Minibinder design against Acinetobacter S-adenosylhomocysteine hydrolase

The target was S-adenosylhomocysteine hydrolase from Acinetobacter, possibly just one domain of it.

Target sequence: MNIATRMKISVANSRNNVFLSKDFMKMGSESQVRMGLQELICEKRVLRISKGVYVRAKESRLTGKVVPVNGLETVKEAINRLGYQIKESQSIKNYNSKISTQVPTGRTIAINKCSKRKFRYDNIEIFLVYY

Starting 83-residue binder: SKELEKQKKLLKAIIKLLIKYGALKSEKDLKDPENRKMANALFSELYLPGYGEKEAIRILSKNISKKKQEKFDKDLREIAKQQ

The site included the target's Lys58 to Lys65 stretch, the region around Leu72, the Thr101 to Arg107 segment, and a patch around Tyr121 and Ile124. All structures and outcomes here came from computational predictions, not laboratory measurements. Each variant was made from, and compared with, the parent sequence, meaning the best design up to that point.

The first variant was Tyr51Ser, in binder helix 4. The tyrosine had rested against the target's Leu72, Glu73, Val103 and Pro104 and hydrogen-bonded to Glu73. Predicted binding improved greatly, and this became the parent sequence. Serine hydrogen-bonded to the Leu72 backbone, while binder Leu48 gained contact with target Gly106 and Arg107, and binder Pro49 with target Asp122. Removing the bulky ring may have let the neighbouring loop settle closer.

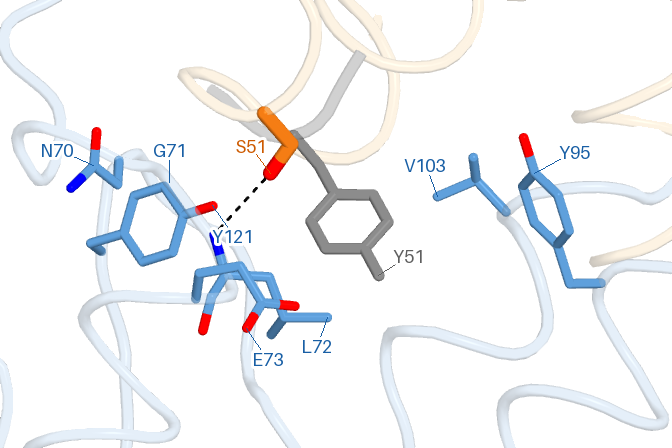
Tyr51Ser near target Leu72, Glu73 and Val103, with the old side chain gray, the new one orange and target residues blue. Throughout, dashed lines are the polar contacts of just the one model drawn; only those that persist from model to model count as bonds in the text.

Ile57Val and Asp73Asn came together. Ile57, in helix 4, had packed against target Arg61 and Leu62, while Asp73, in helix 5, grazed Leu62. Predicted binding improved, and both mutations were carried forward. Valine kept the same partners, asparagine lightly touched both, and binder Glu53 gained a salt bridge to Arg61. Subtle repacking may have helped, but neither mutation was tested alone.

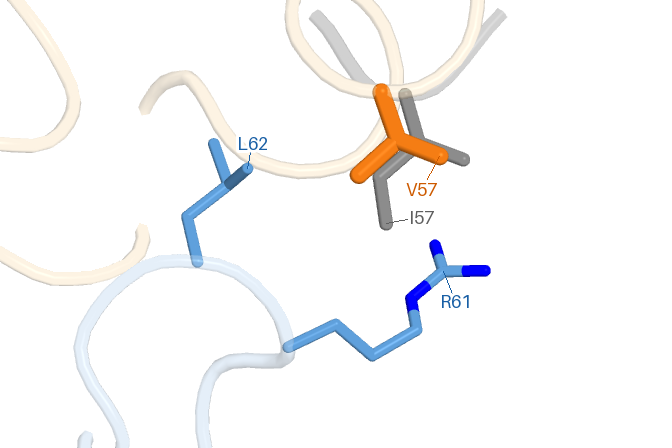
Ile57Val beside target Arg61 and Leu62.

Lys12Glu in helix 1 and Ser44Ala in helix 3 replaced residues with no consistent target contact. Predicted binding was essentially unchanged, so neither was kept. Ala44 packed against target Val103, apparently to little effect, and Glu12 stayed out of the interface.

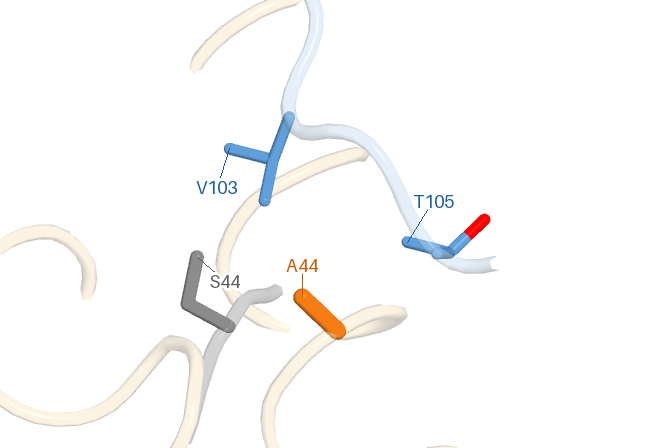
Ser44Ala with target Val103 and Thr105.

Another variant combined Leu4His, Ser51His and Arg77Tyr. Leu4 had brushed target Gln102, Ser51 had bonded to the Leu72 backbone, and Arg77, in helix 5, had hydrogen-bonded to the backbone of Leu62 and Thr63. The result was a large reduction in predicted binding. His4 made no lasting contact, His51 kept the backbone bond, and Tyr77 lay against target Thr63 and Lys65 without arginine's hydrogen bonds. Losing those bonds and enlarging position 51 were both plausible causes.

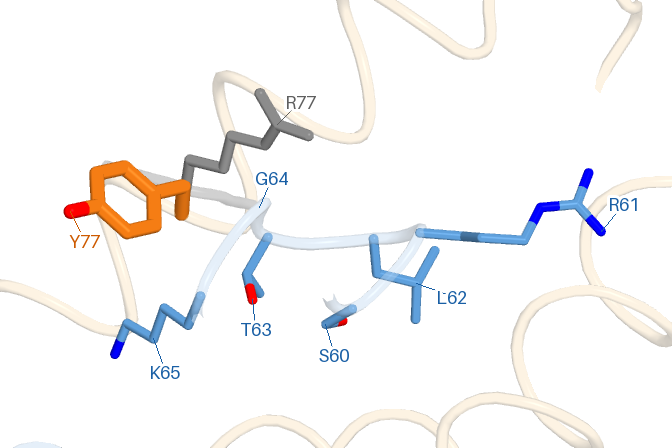
Arg77Tyr near target Leu62, Thr63 and Lys65.

Ser44Ala was then tried alone, replacing the serine that had no regular partner. It left predicted binding about the same and was not retained. Alanine only skimmed target Val103, suggesting that this hydroxyl mattered little.

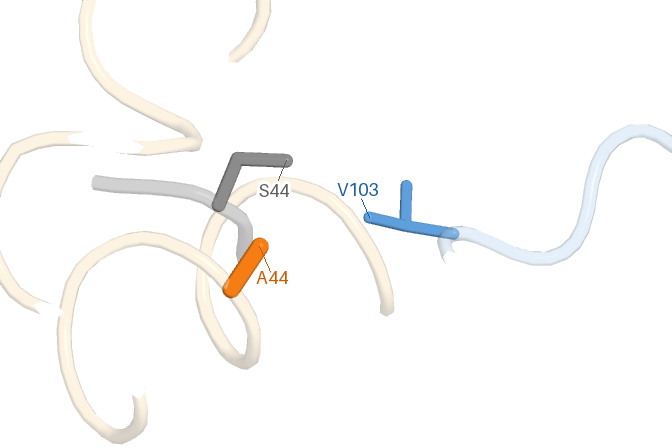
Ser44Ala near target Val103.

Glu45Arg was paired with Lys54Ile. Glu45, in helix 3, had hydrogen-bonded to target Ser60 and packed against Leu62, while Lys54 was in slight contact with Arg61. Predicted binding was reduced. Arg45 kept the packing but lost the hydrogen bond, Ile54 had no stable partner, and binder Glu53 lost contacts with Ser60 and Arg61. A positive side chain may have been a poor match for this already basic stretch.

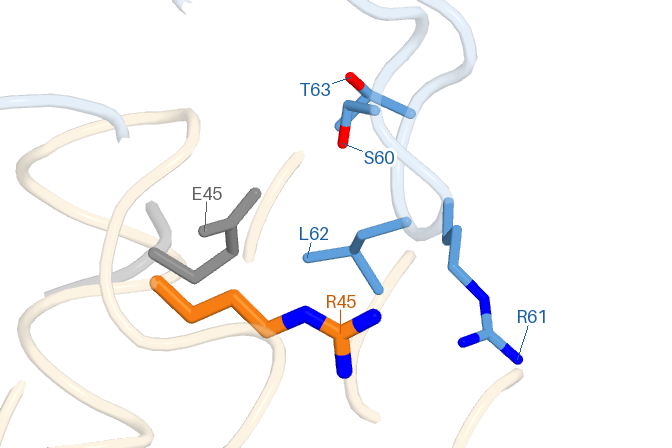
Glu45Arg beside target Ser60, Arg61 and Leu62.

The next mutations were Glu45Asp, Ser51Gly and Leu60Ala. Glu45 and Ser51 had supplied hydrogen bonds to target Ser60 and Leu72, respectively, and Leu60 had just reached target Leu62. This combination sharply reduced predicted binding. The binder shifted, both hydrogen bonds disappeared, and Ala60 lost touch with the target. Aspartate was probably too short to substitute for glutamate, and glycine had no hydroxyl to offer, though their effects could not be separated.

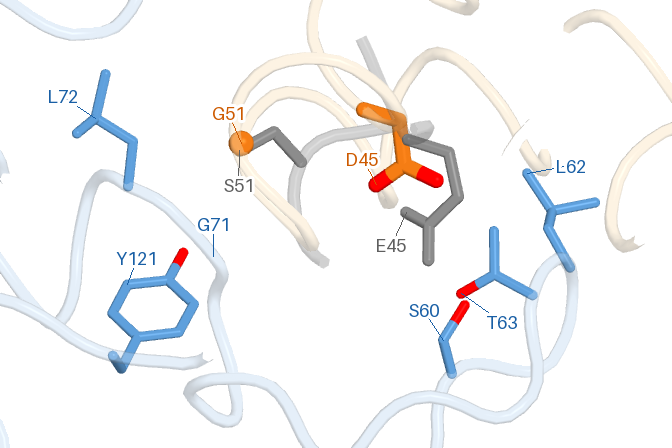
Glu45Asp and Ser51Gly with target Ser60, Leu62 and Leu72.

Leu11Tyr altered a helix 1 residue that had no steady hold on the target. Predicted binding showed no real change, and the parent sequence stayed. Tyrosine found no consistent partner either, which probably explained the tolerance.

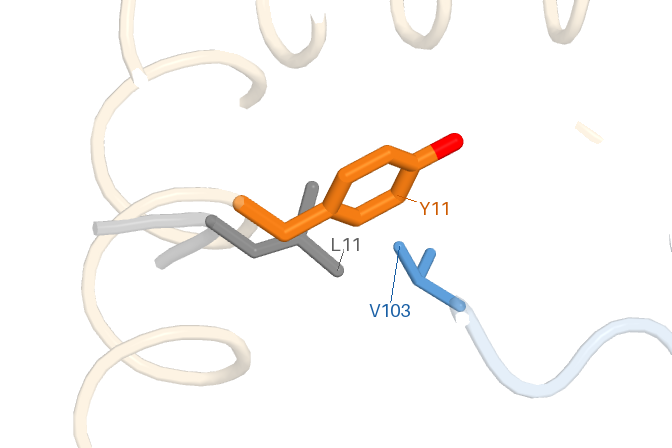
Leu11Tyr with target Val103.

Pro49Leu was combined with Ala80Gly. Pro49, in the loop before helix 4, had packed against target Tyr121, Asp122 and Ile124, with a hydrogen bond from its backbone to Tyr121. Ala80 had grazed target Lys65. Predicted binding was much reduced. Leu49 reached target Pro68, Gly71 and Ile126 but lost the Tyr121 bond, and Gly80 made no lasting contact. The loop may have needed proline's rigidity more than extra hydrophobic surface, although glycine could also have loosened helix 5.

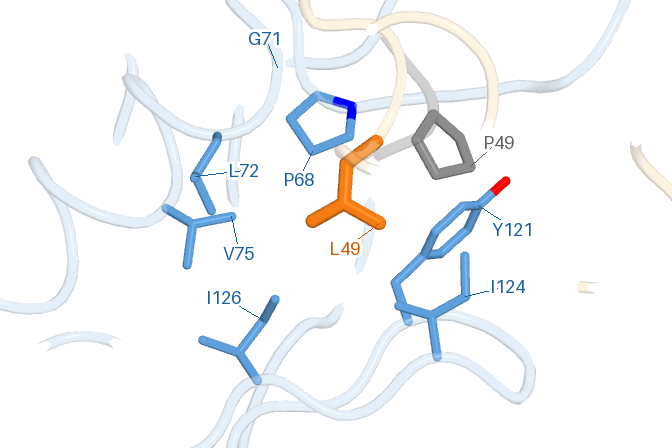
Pro49Leu among target Pro68, Tyr121, Ile124 and Ile126.

Asn40His, Tyr47Met and Pro49Tyr followed. Asn40 had hydrogen-bonded to target Tyr95, Tyr47 had lain against Arg107 and bonded to it through the binder backbone, and Pro49 had occupied the Tyr121 patch. Together they reduced predicted binding substantially. The binder moved, His40 lost its hydrogen bond, and Met47 preserved the Arg107 contacts. Tyr49 left Tyr121 for target Gly106, Arg107 and nearby residues, suggesting that a large ring could not fill proline's place.

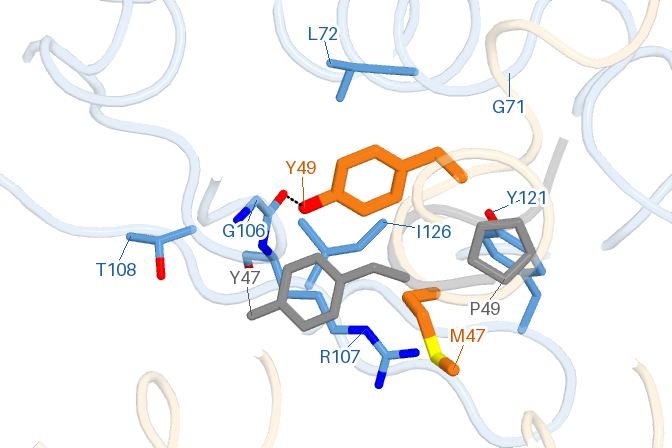
Pro49Tyr and Tyr47Met near target Gly106, Arg107 and Tyr121, with the old binder overlaid on the new pose.

A further variant carried Asp29Glu, Ser51Met and Val57Glu. Asp29 had been outside the interface, Ser51 bonded to target Leu72, and Val57 rested on Arg61 and Leu62. A large reduction in predicted binding followed. Glu29 remained uninvolved, and Met51 touched Leu72 without a hydrogen bond. Glu57 formed a salt bridge with Arg61 while binder Glu53 lost its own, so the new charge may merely have competed for an existing partner.

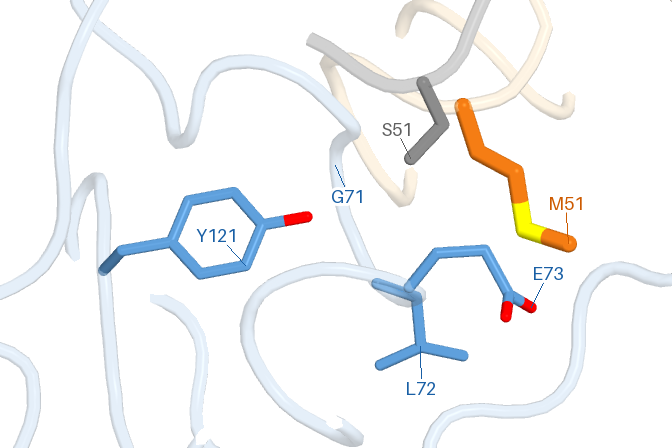
Ser51Met beside target Gly71, Leu72 and Glu73.

Ser51Gln alone replaced the serine bonded to the target's Leu72 backbone. Predicted binding was strongly reduced. Glutamine still made that hydrogen bond, so the bond by itself was not enough. The longer side chain probably fitted less well, though the contacts did not show this directly.

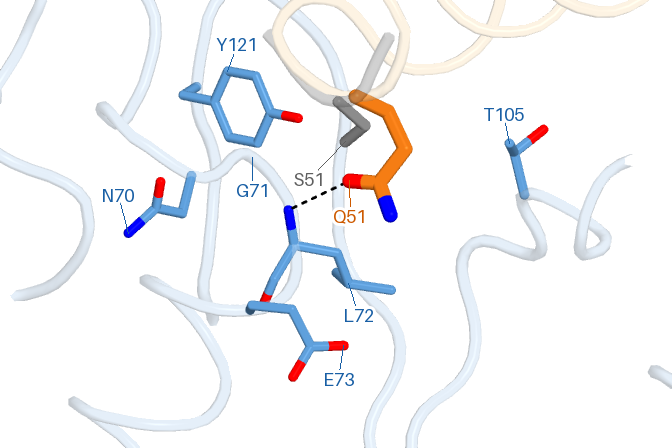
Ser51Gln near target Gly71, Leu72 and Tyr121.

Arg36Lys and Ser51Asp changed a helix 3 residue without a regular partner and, again, the serine facing target Leu72. The pair markedly reduced predicted binding. Lys36 remained free and Asp51 kept the backbone bond, so the contacts offered no explanation. Placing a charge close to the target backbone may have carried a desolvation cost.

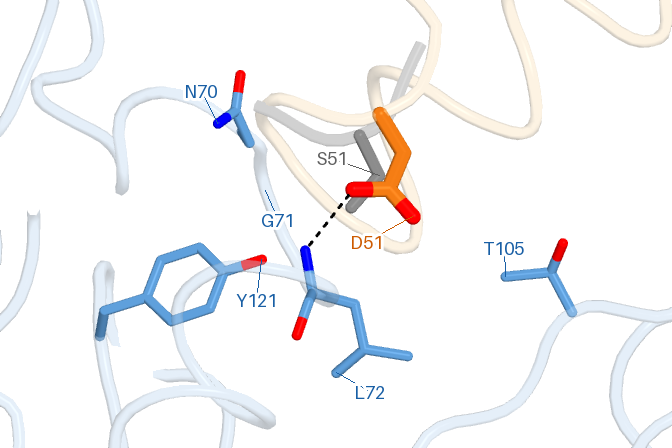
Ser51Asp near target Asn70, Gly71 and Leu72.

Leu11Tyr and Ser44Ala were combined with Asn63Lys in helix 4. None of the original residues had consistently touched the target. Predicted binding was improved, and this variant became the parent sequence. The replacements made no steady contacts either, although binder Asn73 gained a hydrogen bond to the target's Arg61 backbone. The first two mutations had been neutral individually, pointing to Asn63Lys or to the combination, presumably acting indirectly.

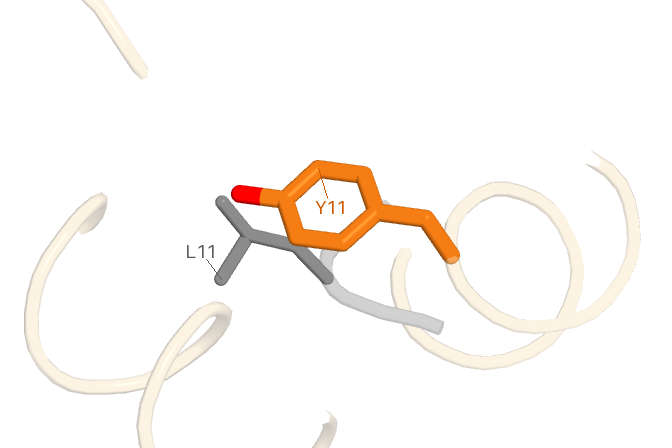
Leu11Tyr, with no target residue close enough to draw.

Phe43Arg, Glu53Met and Asn73Phe were made together. Phe43 had no persistent contact in this parent sequence. Glu53, in helix 4, had formed salt bridges with target Lys58 and Arg61, and both it and Asn73 had hydrogen-bonded to the Arg61 backbone. Predicted binding was severely reduced. The binder could not be placed reliably, so new contacts were unknown. Putting hydrophobic residues in place of Arg61's polar partners was a likely contributor.

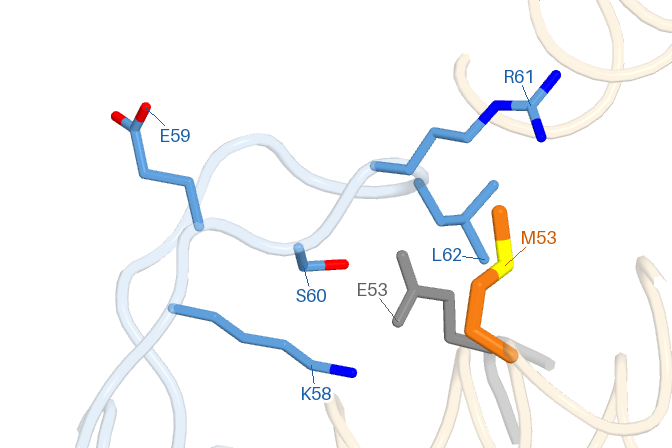
Glu53Met with target Lys58, Ser60 and Arg61.

Glu53Gly was tried with Leu60Ile and Arg77Val. Glu53 had bridged target Lys58 and Arg61, Leu60 had brushed Leu62, and Arg77 had bonded to the Leu62 and Thr63 backbone. Predicted binding was reduced here too. Gly53 and Ile60 had no stable partners, and Val77 only packed against Thr63. Binder Arg36 and Asn40 gained hydrogen bonds to target Thr101, but these apparently did not offset the lost polar contacts.

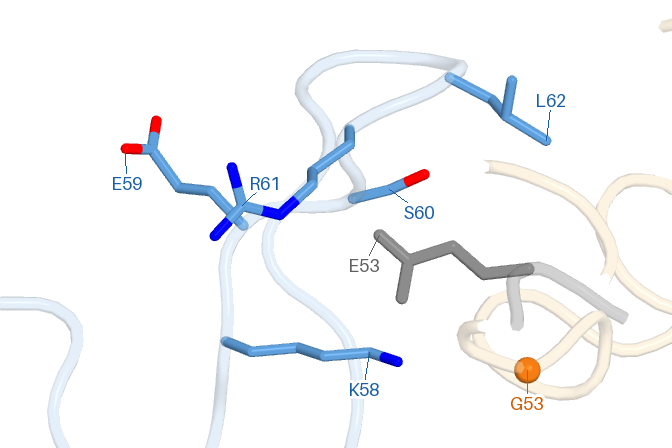
Glu53Gly near target Lys58, Ser60 and Arg61.

The best design overall carried Leu11Tyr, Ser44Ala, Tyr51Ser, Ile57Val, Asn63Lys and Asp73Asn. Its predicted binding was greatly improved over the start, and its interface was modelled with confidence.

Final sequence: SKELEKQKKLYKAIIKLLIKYGALKSEKDLKDPENRKMANALFAELYLPGSGEKEAVRILSKKISKKKQEKFNKDLREIAKQQ

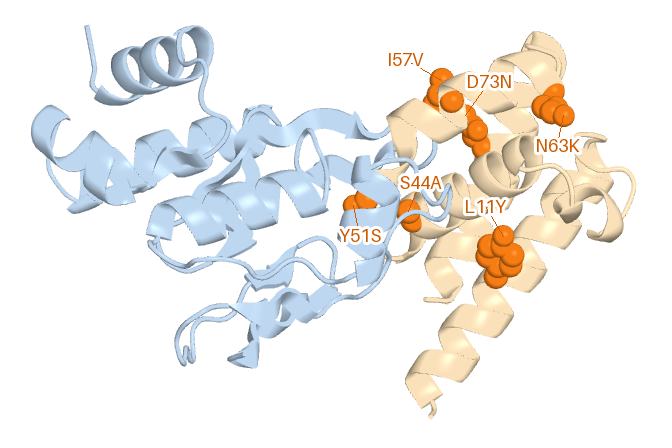
The final complex, with the target pale blue, the binder pale orange and side chains that differ from the start as orange spheres.

The predictions favored a small, neutral hydrogen-bonding side chain at binder position 51, facing the target's Leu72 backbone. Serine did best, and every larger, charged or absent side chain appeared in a much poorer design. Just before it, binder Tyr47 and Leu48 covered target Arg107, which also formed a salt bridge with binder Glu3, and compact, rigid Pro49 sat against target Tyr121 and Ile124.

Along the target's basic stretch, the predictions favored glutamate at binder position 53 for Lys58 and Arg61, glutamate at 45 for Ser60, and hydrophobic Val57 and Leu76 against Leu62. Binder Asn73 and Arg77 supplied hydrogen bonds to the backbone of target Arg61 to Thr63. Much of this evidence came from combined mutations, making it less certain than the preference at position 51. The changes to avoid, according to the predictions, were bulk at positions 49 and 51, loss of the glutamates, and trading backbone hydrogen bonds for hydrophobic contact.